# An antibody Fv against Elongin-A

The target is Elongin-A: MMRRDQIRAHKRPTPTLVDLCVQKVIHNVRYLGNVGSFDQHMLEQILPHCTADQLMHVEKSTKGRDLSPVTDKLWKKFFEKQFGTNSTDEVIKRMKEKRVSFRWMQLFESLMGK

The starting Fv, with each chain numbered sequentially: VH: QVQLVQSGAEVKKPGSSVKVSCKASGGSIRSQPISWVRQAPGQGLEWMGWIVPYFDETNYAQKFQGRVIITADESSNTAYMELNSLKSEDTAVYYCAKGINTNPIYLLLGSTSALDIWGQGTMVTVSS VL: DIVLTQTPLSLPVSLGDQASISCRSSQSVKNGFLKTPFHWYLQKPGQSPKLLIYKASNRASGVPDRFSGSGSGTDFTLKISRVEAEDLGVYFCSQNSKNGRTTFGAGTKLELK

In silico complex, binder last:
């Protein structure tokens, strides 16, 4: 839309109903529990706003669905923030050497619980 | 709870070998590091090494490298410590010990918890 | 390997006394994956060692609250607020910070005057 305020008119699309719902959920992320019915796009927008405790609650509350496709990278970031990059790289190295794979939620939970 | 029961006392001649057993009950040895610690009469505690059966991994104190062999048999839930080329200075009580944490992630990290569970000890006397 | 130096080596007490045992490490006791991997053990006469304090300040199961551990880095302390007869024996400090490789202090004998 170049005719009246072309730069501004083109840069500000109207939010969809889904966008508004996602923003509402983000503002209330502390109340999230079972998210099994959320599509992956919504989870990818919402779950990064959780603290580690909130995300753990979501993981434990969600039935019948594996959230790791969305959450495993978030748990890796929580692990790296808590234990540092060197420790994170060492874990990756050891999983490769021992030919095992653990989810980052399991790694985080195990070391924080002790 | 998990218990560690060791083989009985042994009397050995210098130059020979001893193999002490450590049988676990109430939990598998596979997921737990097993340490061996000795104590000469009137002396302190001396860590010899450990085994992590899950990864078939051993780590030995430098003093014992080349003389000690630590193994495990998962089918009998038993760990073994063999000390070769015995000398009179090897006269000691030999303990096996382990932590209670069953989480395999600690095994991955090569990290052992404190030694919460100890065997009763095995006296090995080396004399001519 | 990390050397642990305990002081005193002998600690004569009367029952009811407060007791304090120090342990100093030659290097900082750190593990990137574990909180302070520093521990205290008690060996009573004729018995195997028993875990008393783990991770510097946590009491093992069944250990009375008169035992407390503190410290970080290189300096660690075990305190007994009121010594009882069952507390007599040899106390060992220990660390396992480098890939589970364990070292022990020389021990402190807590004994009656």
């Amino acid at each position: 839309m170049m005719r009246r305020d072309q730069i501004r008119a083109h840069k500000r699309p109207t939010p969809t109903l889904v966008d508004l719902c996602v923003q509402k959920v983000i503002h209330n992320v502390r109340y999230l529990g079972n998210v099994g019915s959320f599509d992956q796009h919504m989870l990818e927008q919402i779950l990064p706003h959780c603290t580690a405790d909130q995300l753990m609650h979501v993981e434990k509350s969600t039935k019948g669905r594996d959230l790791s496709p969305v959450t495993d990278k978030l748990w890796k970031k929580f692990f790296e923030k808590q234990f540092g990059t060197n420790s994170t790289d060492e874990v990756i190295k050891r999983m490769k050497e021992k030919r095992v794979s653990f989810r980052w939620m399991q790694l985080f939970e195990s070391l924080m619980g002790k | 709870q998990v218990q560690l029961v060791q083989s009985g006392a042994e009397v050995k001649k210098p130059g020979s070998s001893v193999k002490v057993s450590c049988k676990a009950s109430g939990g598998s040895i596979r997921s737990q590091p097993i340490s061996w610690v000795r104590q000469a009469p009137g002396q302190g505690l001396e860590w010899m090494g450990w085994i992590v059966p899950y990864f078939d991994e051993t780590n030995y104190a430098q003093k014992f490298q080349g003389r000690v062999i630590i193994t495990a048999d998962e089918s009998s839930n038993t760990a073994y410590m063999e000390l070769n080329s015995l000398k009179s200075e090897d006269t000691a009580v030999y303990y096996c010990a382990k932590g209670i944490n069953t989480n395999p992630i600690y095994l991955l990290l090569g990290s052992t918890s404190a030694l919460d569970i100890w065997g009763q000890g095995t006296m090995v006397t080396v004399s001519s | 390997d990390i050397v642990l130096t305990q002081t005193p080596l002998s600690l004569p007490v009367s029952l009811g006394d407060q007791a304090s045992i120090s342990c100093r490490s030659s290097q900082s006791v750190k593990n990137g994956f574990l909180k302070t991997p520093f521990h205290w053990y008690l060996q009573k006469p004729g018995q195997s060692p028993k875990l008393l304090i783990y991770k510097a300040s946590n009491r093992a199961s069944g250990v009375p609250d008169r035992f407390s551990g503190s410290g970080s880095g290189t300096d660690f302390t075990l305190k007994i607020s009121r010594v009882e007869a069952e507390d007599l024996g040899v106390y060992f400090c220990s660390q396992n910070s480098k890939n589970g490789r364990t070292t022990f202090g020389a021990g402190t004998k807590l004994e009656l005057k």

Every structure and binding outcome here comes from prediction, and none has been measured.

## The rim near target S87 and S110

What happens with heavy S31N and light G32R?

This mutant is expected to be a stronger binder and becomes the reference. Light G32 in CDR-L1 only grazes target F83, whereas the long arginine reaches target S87. Heavy position 31 stays clear of the target, so arginine is the likelier contributor, though it is not tested alone.

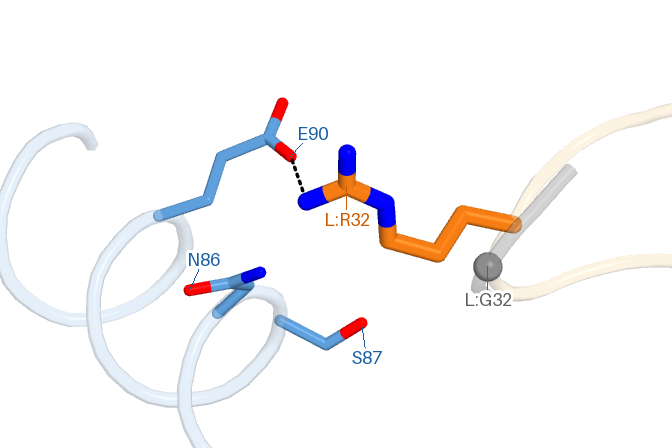
Light G32R beside target N86, S87 and E90, with the old side chain gray, the new one orange and the target's residues blue. The close-ups each come from a single predicted structure, whose polar contacts are dashed; the discussion ignores those that don't recur across predictions.

How do heavy Y54R, heavy Y106I and light N99L fare?

The expected result is a weaker binder, so the reference stays. Heavy Y106 in CDR-H3 lies against target S110 and L111 and hydrogen-bonds to the S110 backbone. Isoleucine has no polar group for that bond and only skims both residues. The other mutations remove faint contacts, and a new salt bridge from heavy E57 to target R94 apparently cannot compensate.

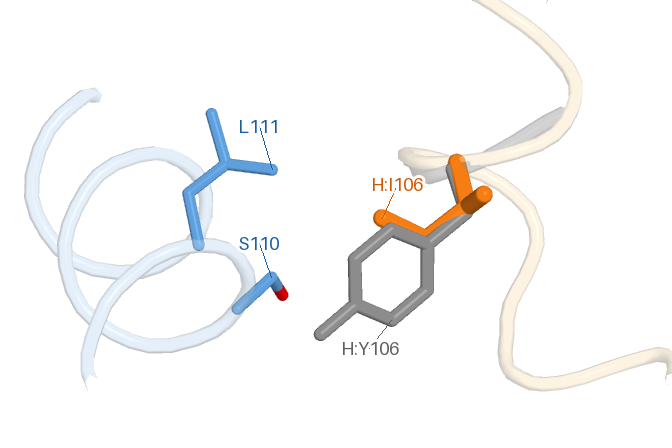
Heavy Y106I with target S110 and L111.

## CDR-H3 and its neighbors

What comes of heavy N103D, L108I, L109P and G110S?

A weaker binder is expected, and the mutant is dropped. In the reference, heavy N103 hydrogen-bonds to target S110, heavy L109 meets target L111, and heavy L108 nestles among target R94, M95, K98 and F102. The mutant cannot be placed reliably, so its contacts are unknown. Isoleucine's branching and proline's rigid backbone may distort the loop.

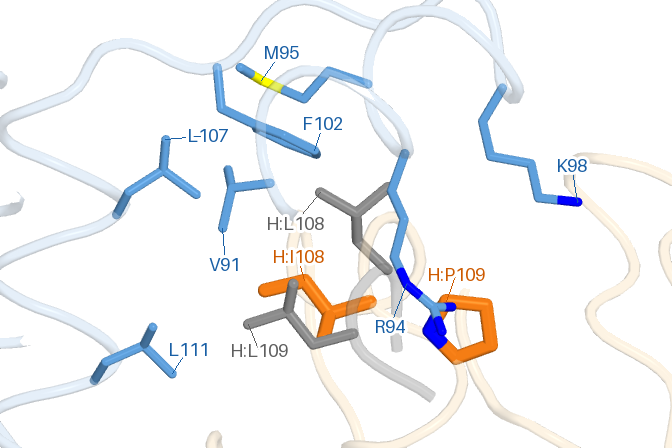
Heavy L108I and L109P, overlaid on the reference pose, near target R94, M95, F102 and L111.

What about heavy N103S, P104D and Y106W?

This one is expected to be a much weaker binder and is discarded. The original residues hold target S110, F102 and L111, while the mutant has no dependable pose. Aspartate puts a charge where proline meets the target F102 ring, and tryptophan may be too bulky, but neither can be singled out.

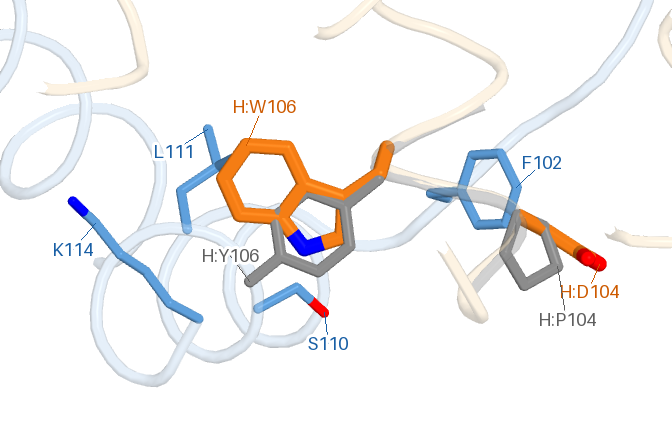
Heavy Y106W and P104D with target F102, S110, L111 and K114.

How does the binder respond to heavy F55W and Y106E?

It is expected to be a weaker binder, leaving the reference in place. Heavy F55 in CDR-H2 covers target K98, V100 and F102, but tryptophan keeps only K98. Heavy E106 loses the backbone hydrogen bond, and heavy N103, P104 and I105 also give up contacts. The mutations seem to loosen the surrounding loop.

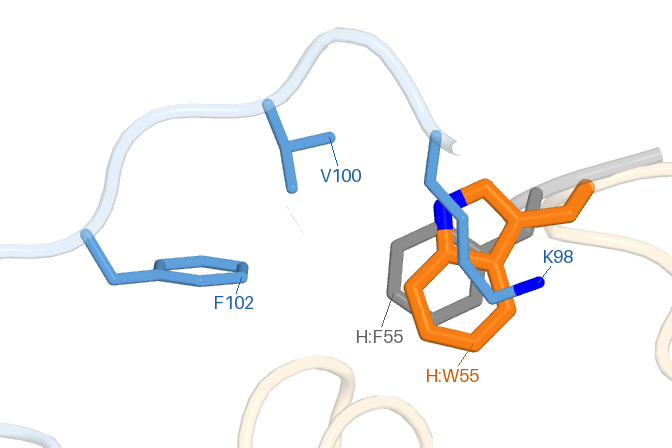
Heavy F55W beside target K98, V100 and F102.

Where do heavy Y106F, light R32E and light F33Y lead?

They yield what is expected to be a weaker binder, and none is kept. Heavy F106 still lies against target S110 and L111, but without a hydroxyl it loses the backbone bond. Light Y33 gives up target F79 and V91, suggesting that this greasy patch prefers a nonpolar ring. Light E32 hydrogen-bonds to target S87 but brings a negative charge near target E90.

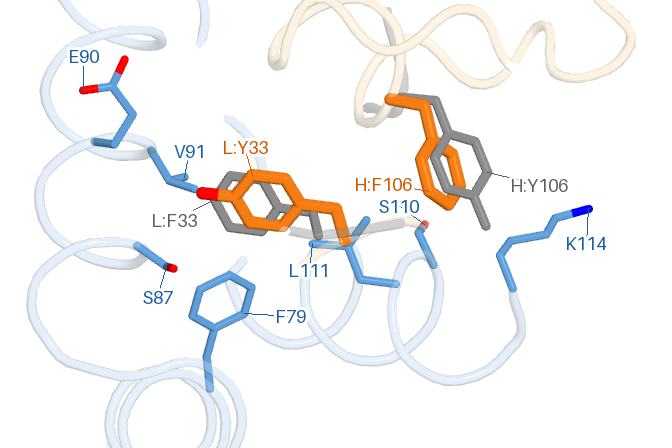
Light F33Y and heavy Y106F with target F79, V91, S110 and L111.

What does heavy G110Q do alone?

It makes the Fv a stronger binder in the prediction and joins the reference. Glycine hardly reaches target R94, while glutamine rests against it. Heavy E57 gains a salt bridge to target R94, and heavy I105 and L109 pick up target L111 and V91. These gains appear to outweigh the contacts that light R32 and F33 lose.

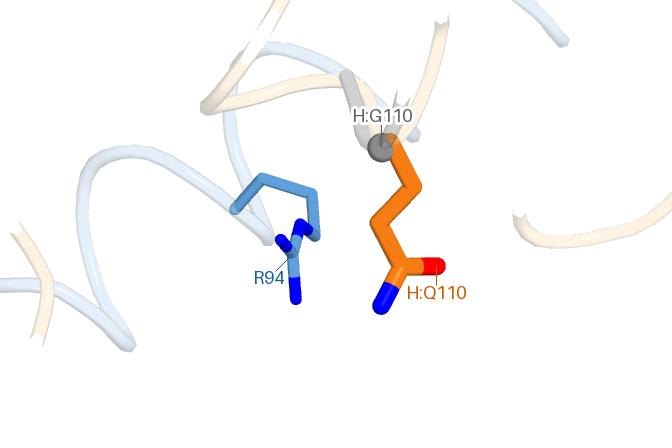
Heavy G110Q next to target R94.

## Where the heavy and light loops meet the target

What follows from heavy Y106H with light L34F, K55R and N96S?

Together they are expected to give a stronger binder, the new reference. Heavy H106 keeps the bond to the target S110 backbone, something isoleucine, glutamate and phenylalanine do not manage. Light F34 reaches target L111, which leucine did not, and light R32 forms a salt bridge with target E90, although heavy N103 loses its hydrogen bond. Light R55 and S96 add little or no contact, and no single mutation can claim the gain.

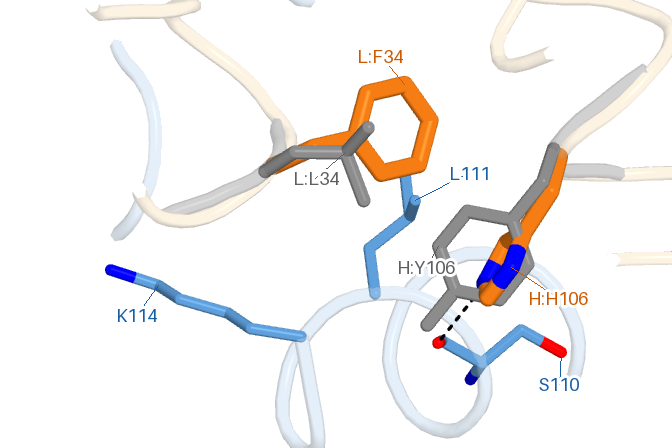
Heavy Y106H and light L34F with target S110, L111 and K114.

How do heavy F55Y, N103Q and I105L do alongside light K35Q?

The mutant is expected to be a weaker binder and is set aside. Heavy I105 fits among target F102, Q106, L107 and S110, but leucine meets only S110 and L111. The pose shifts, and heavy H106 loses its hydrogen bond. Heavy Y55 keeps its contacts, heavy Q103 finds target F102, and light Q35 bonds to the target L111 backbone, so the displaced CDR-H3 is a plausible cause.

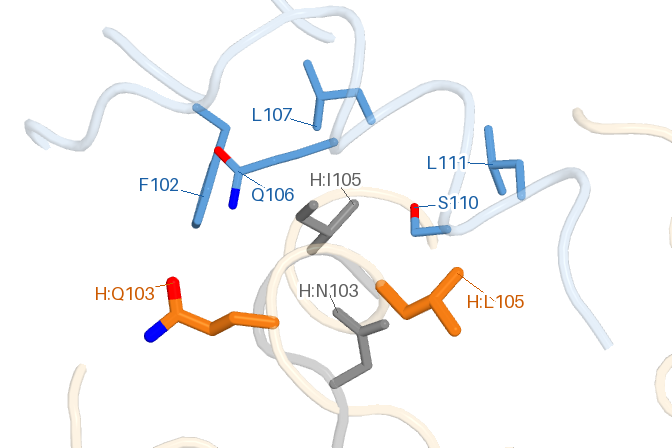
Heavy I105L and N103Q with target F102, Q106, L107, S110 and L111.

What is the effect of heavy F55S and L107P with light R32L and K35M?

A much weaker binder is expected, so the reference holds. No trustworthy pose emerges. Serine removes the ring lying against target K98 and V100, leucine cannot form a salt bridge with target E90, and proline may bend CDR-H3. Methionine also replaces the lysine beside target K114. Any of these could contribute.

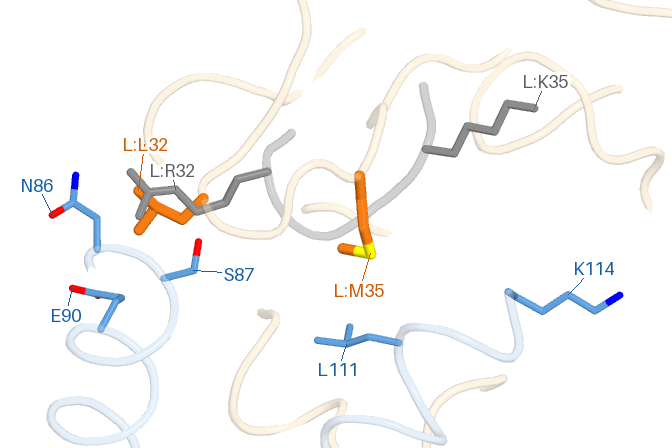
Light R32L and K35M with target S87, E90, L111 and K114.

What happens with light F34G by itself?

The prediction is for a weaker binder, and phenylalanine stays. Its ring meets target L111, which glycine cannot reach. Light R32 and K35 gain hydrogen bonds, yet these seem not to replace the lost nonpolar contact. Glycine may also leave CDR-L1 too flexible.

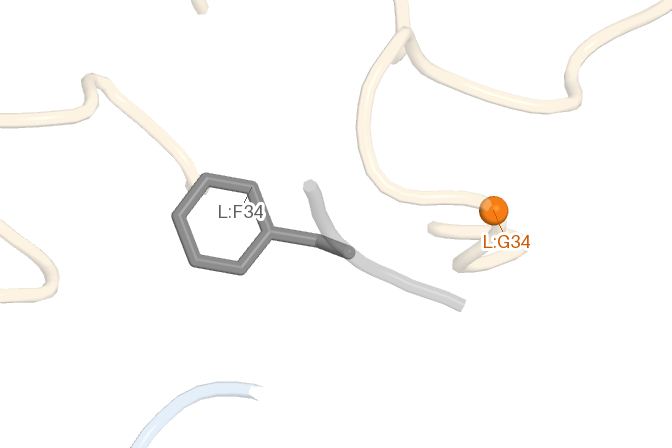
Light F34G, with the reference overlaid on the mutant's pose and no target residue near enough to draw.

And heavy I105L and L107I with light F33Y?

This combination is expected to be a much weaker binder and is not retained. Its pose is too uncertain to read. Heavy I105 and light F33 both make broad contacts in the reference, whereas heavy L107 only brushes target R94. Heavy I105L and light F33Y each lost contacts in earlier mutants, making them the likelier causes.

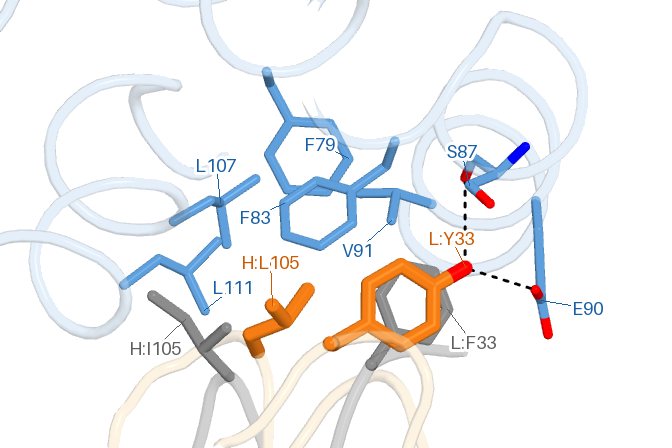
Light F33Y and heavy I105L with target F79, V91, L107 and L111.

What does light R55K change?

The mutant is expected to be an equally strong binder, and the reference keeps arginine. Both positively charged side chains at this CDR-L2 position only graze target K114, which probably explains the indifference.

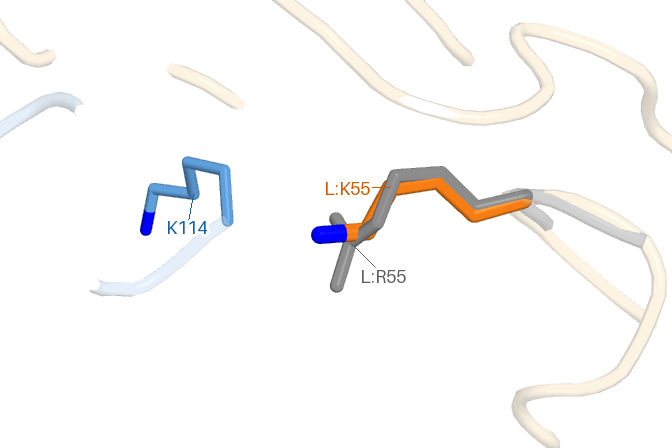
Light R55K near target K114.

## CDR-H2 and the periphery

How do heavy Y54R, heavy F55Y and light K35H work out?

They are expected to make a stronger binder and enter the reference. Heavy Y55 preserves the contacts with target K98 and V100, heavy R54 stays off the target, and light H35 gives up target K114. The contacts do not explain the gain, although removing a positive charge beside K114 might help. Both heavy mutations appeared earlier in mutants that fared worse, a reminder that a group's outcome does not judge each member.

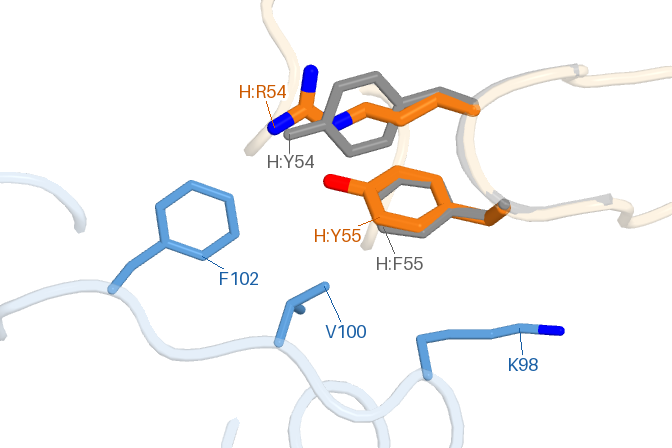
Heavy F55Y and Y54R with target K98, V100 and F102.

What results from heavy V52S, heavy S111I and light S97V?

Here a stronger binder is expected, and all are kept. Of the new residues, only heavy I111 reaches the target, lightly touching L111. Heavy N103 regains its bond to target S110, light H35 bonds to the target L111 backbone, and light F34 moves from target L111 to F83. Heavy Q110 and light F33 lose contact with target R94 and V91, respectively. The benefit may come indirectly, through loop shape.

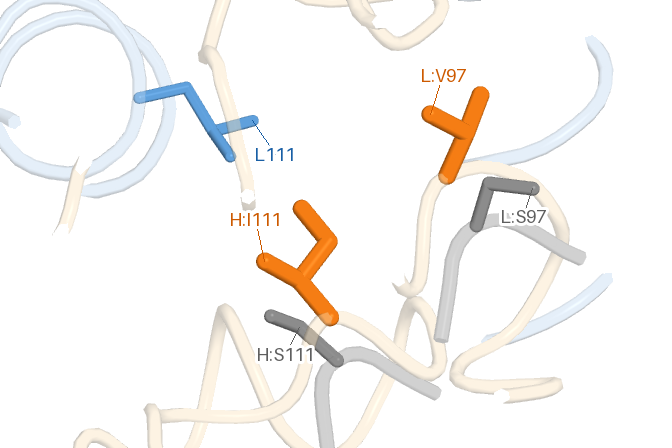
Heavy S111I and light S97V with target L111.

## The whole interface

That last mutant is the best overall, with a confidently modelled interface, and is expected to be a much stronger binder than the starting Fv.

Its sequence is: VH: QVQLVQSGAEVKKPGSSVKVSCKASGGSIRNQPISWVRQAPGQGLEWMGWISPRYDETNYAQKFQGRVIITADESSNTAYMELNSLKSEDTAVYYCAKGINTNPIHLLLQITSALDIWGQGTMVTVSS VL: DIVLTQTPLSLPVSLGDQASISCRSSQSVKNRFFHTPFHWYLQKPGQSPKLLIYRASNRASGVPDRFSGSGSGTDFTLKISRVEAEDLGVYFCSQSVKNGRTTFGAGTKLELK

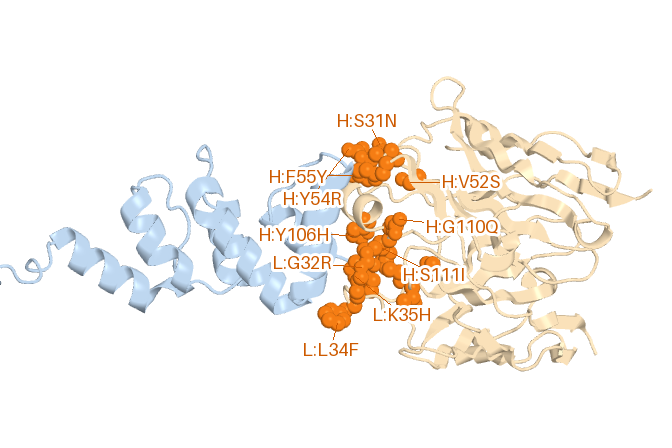
The final complex, with the target pale blue, the binder pale orange and side chains that differ from the start as orange spheres.

The predictions favor a nonpolar CDR-H3 core, with heavy P104, I105, L108 and L109 covering target V91, M95, F102, L107 and L111. Beside it, they favor aromatic rings at light 33 and 34 for target F79, F83 and L111, and phenylalanine or tyrosine at heavy 55 for target K98 and V100.

Around this core, they favor heavy N103 and a histidine or tyrosine at heavy 106 to hydrogen-bond with target S110, while light H35 bonds to the target L111 backbone. Complementary charges complete the site: light R32 pairs with target E90, and heavy E57 with target R94 and K98. Glutamine is preferred to glycine at heavy 110, and light 55 accepts lysine or arginine.

The clearest thing to avoid is glycine at light 34. The predictions also disfavor, though only in combinations, new prolines or acidic residues in CDR-H3, leucine at heavy 105, tyrosine at light 33, and losing the hydrogen bond from heavy 106.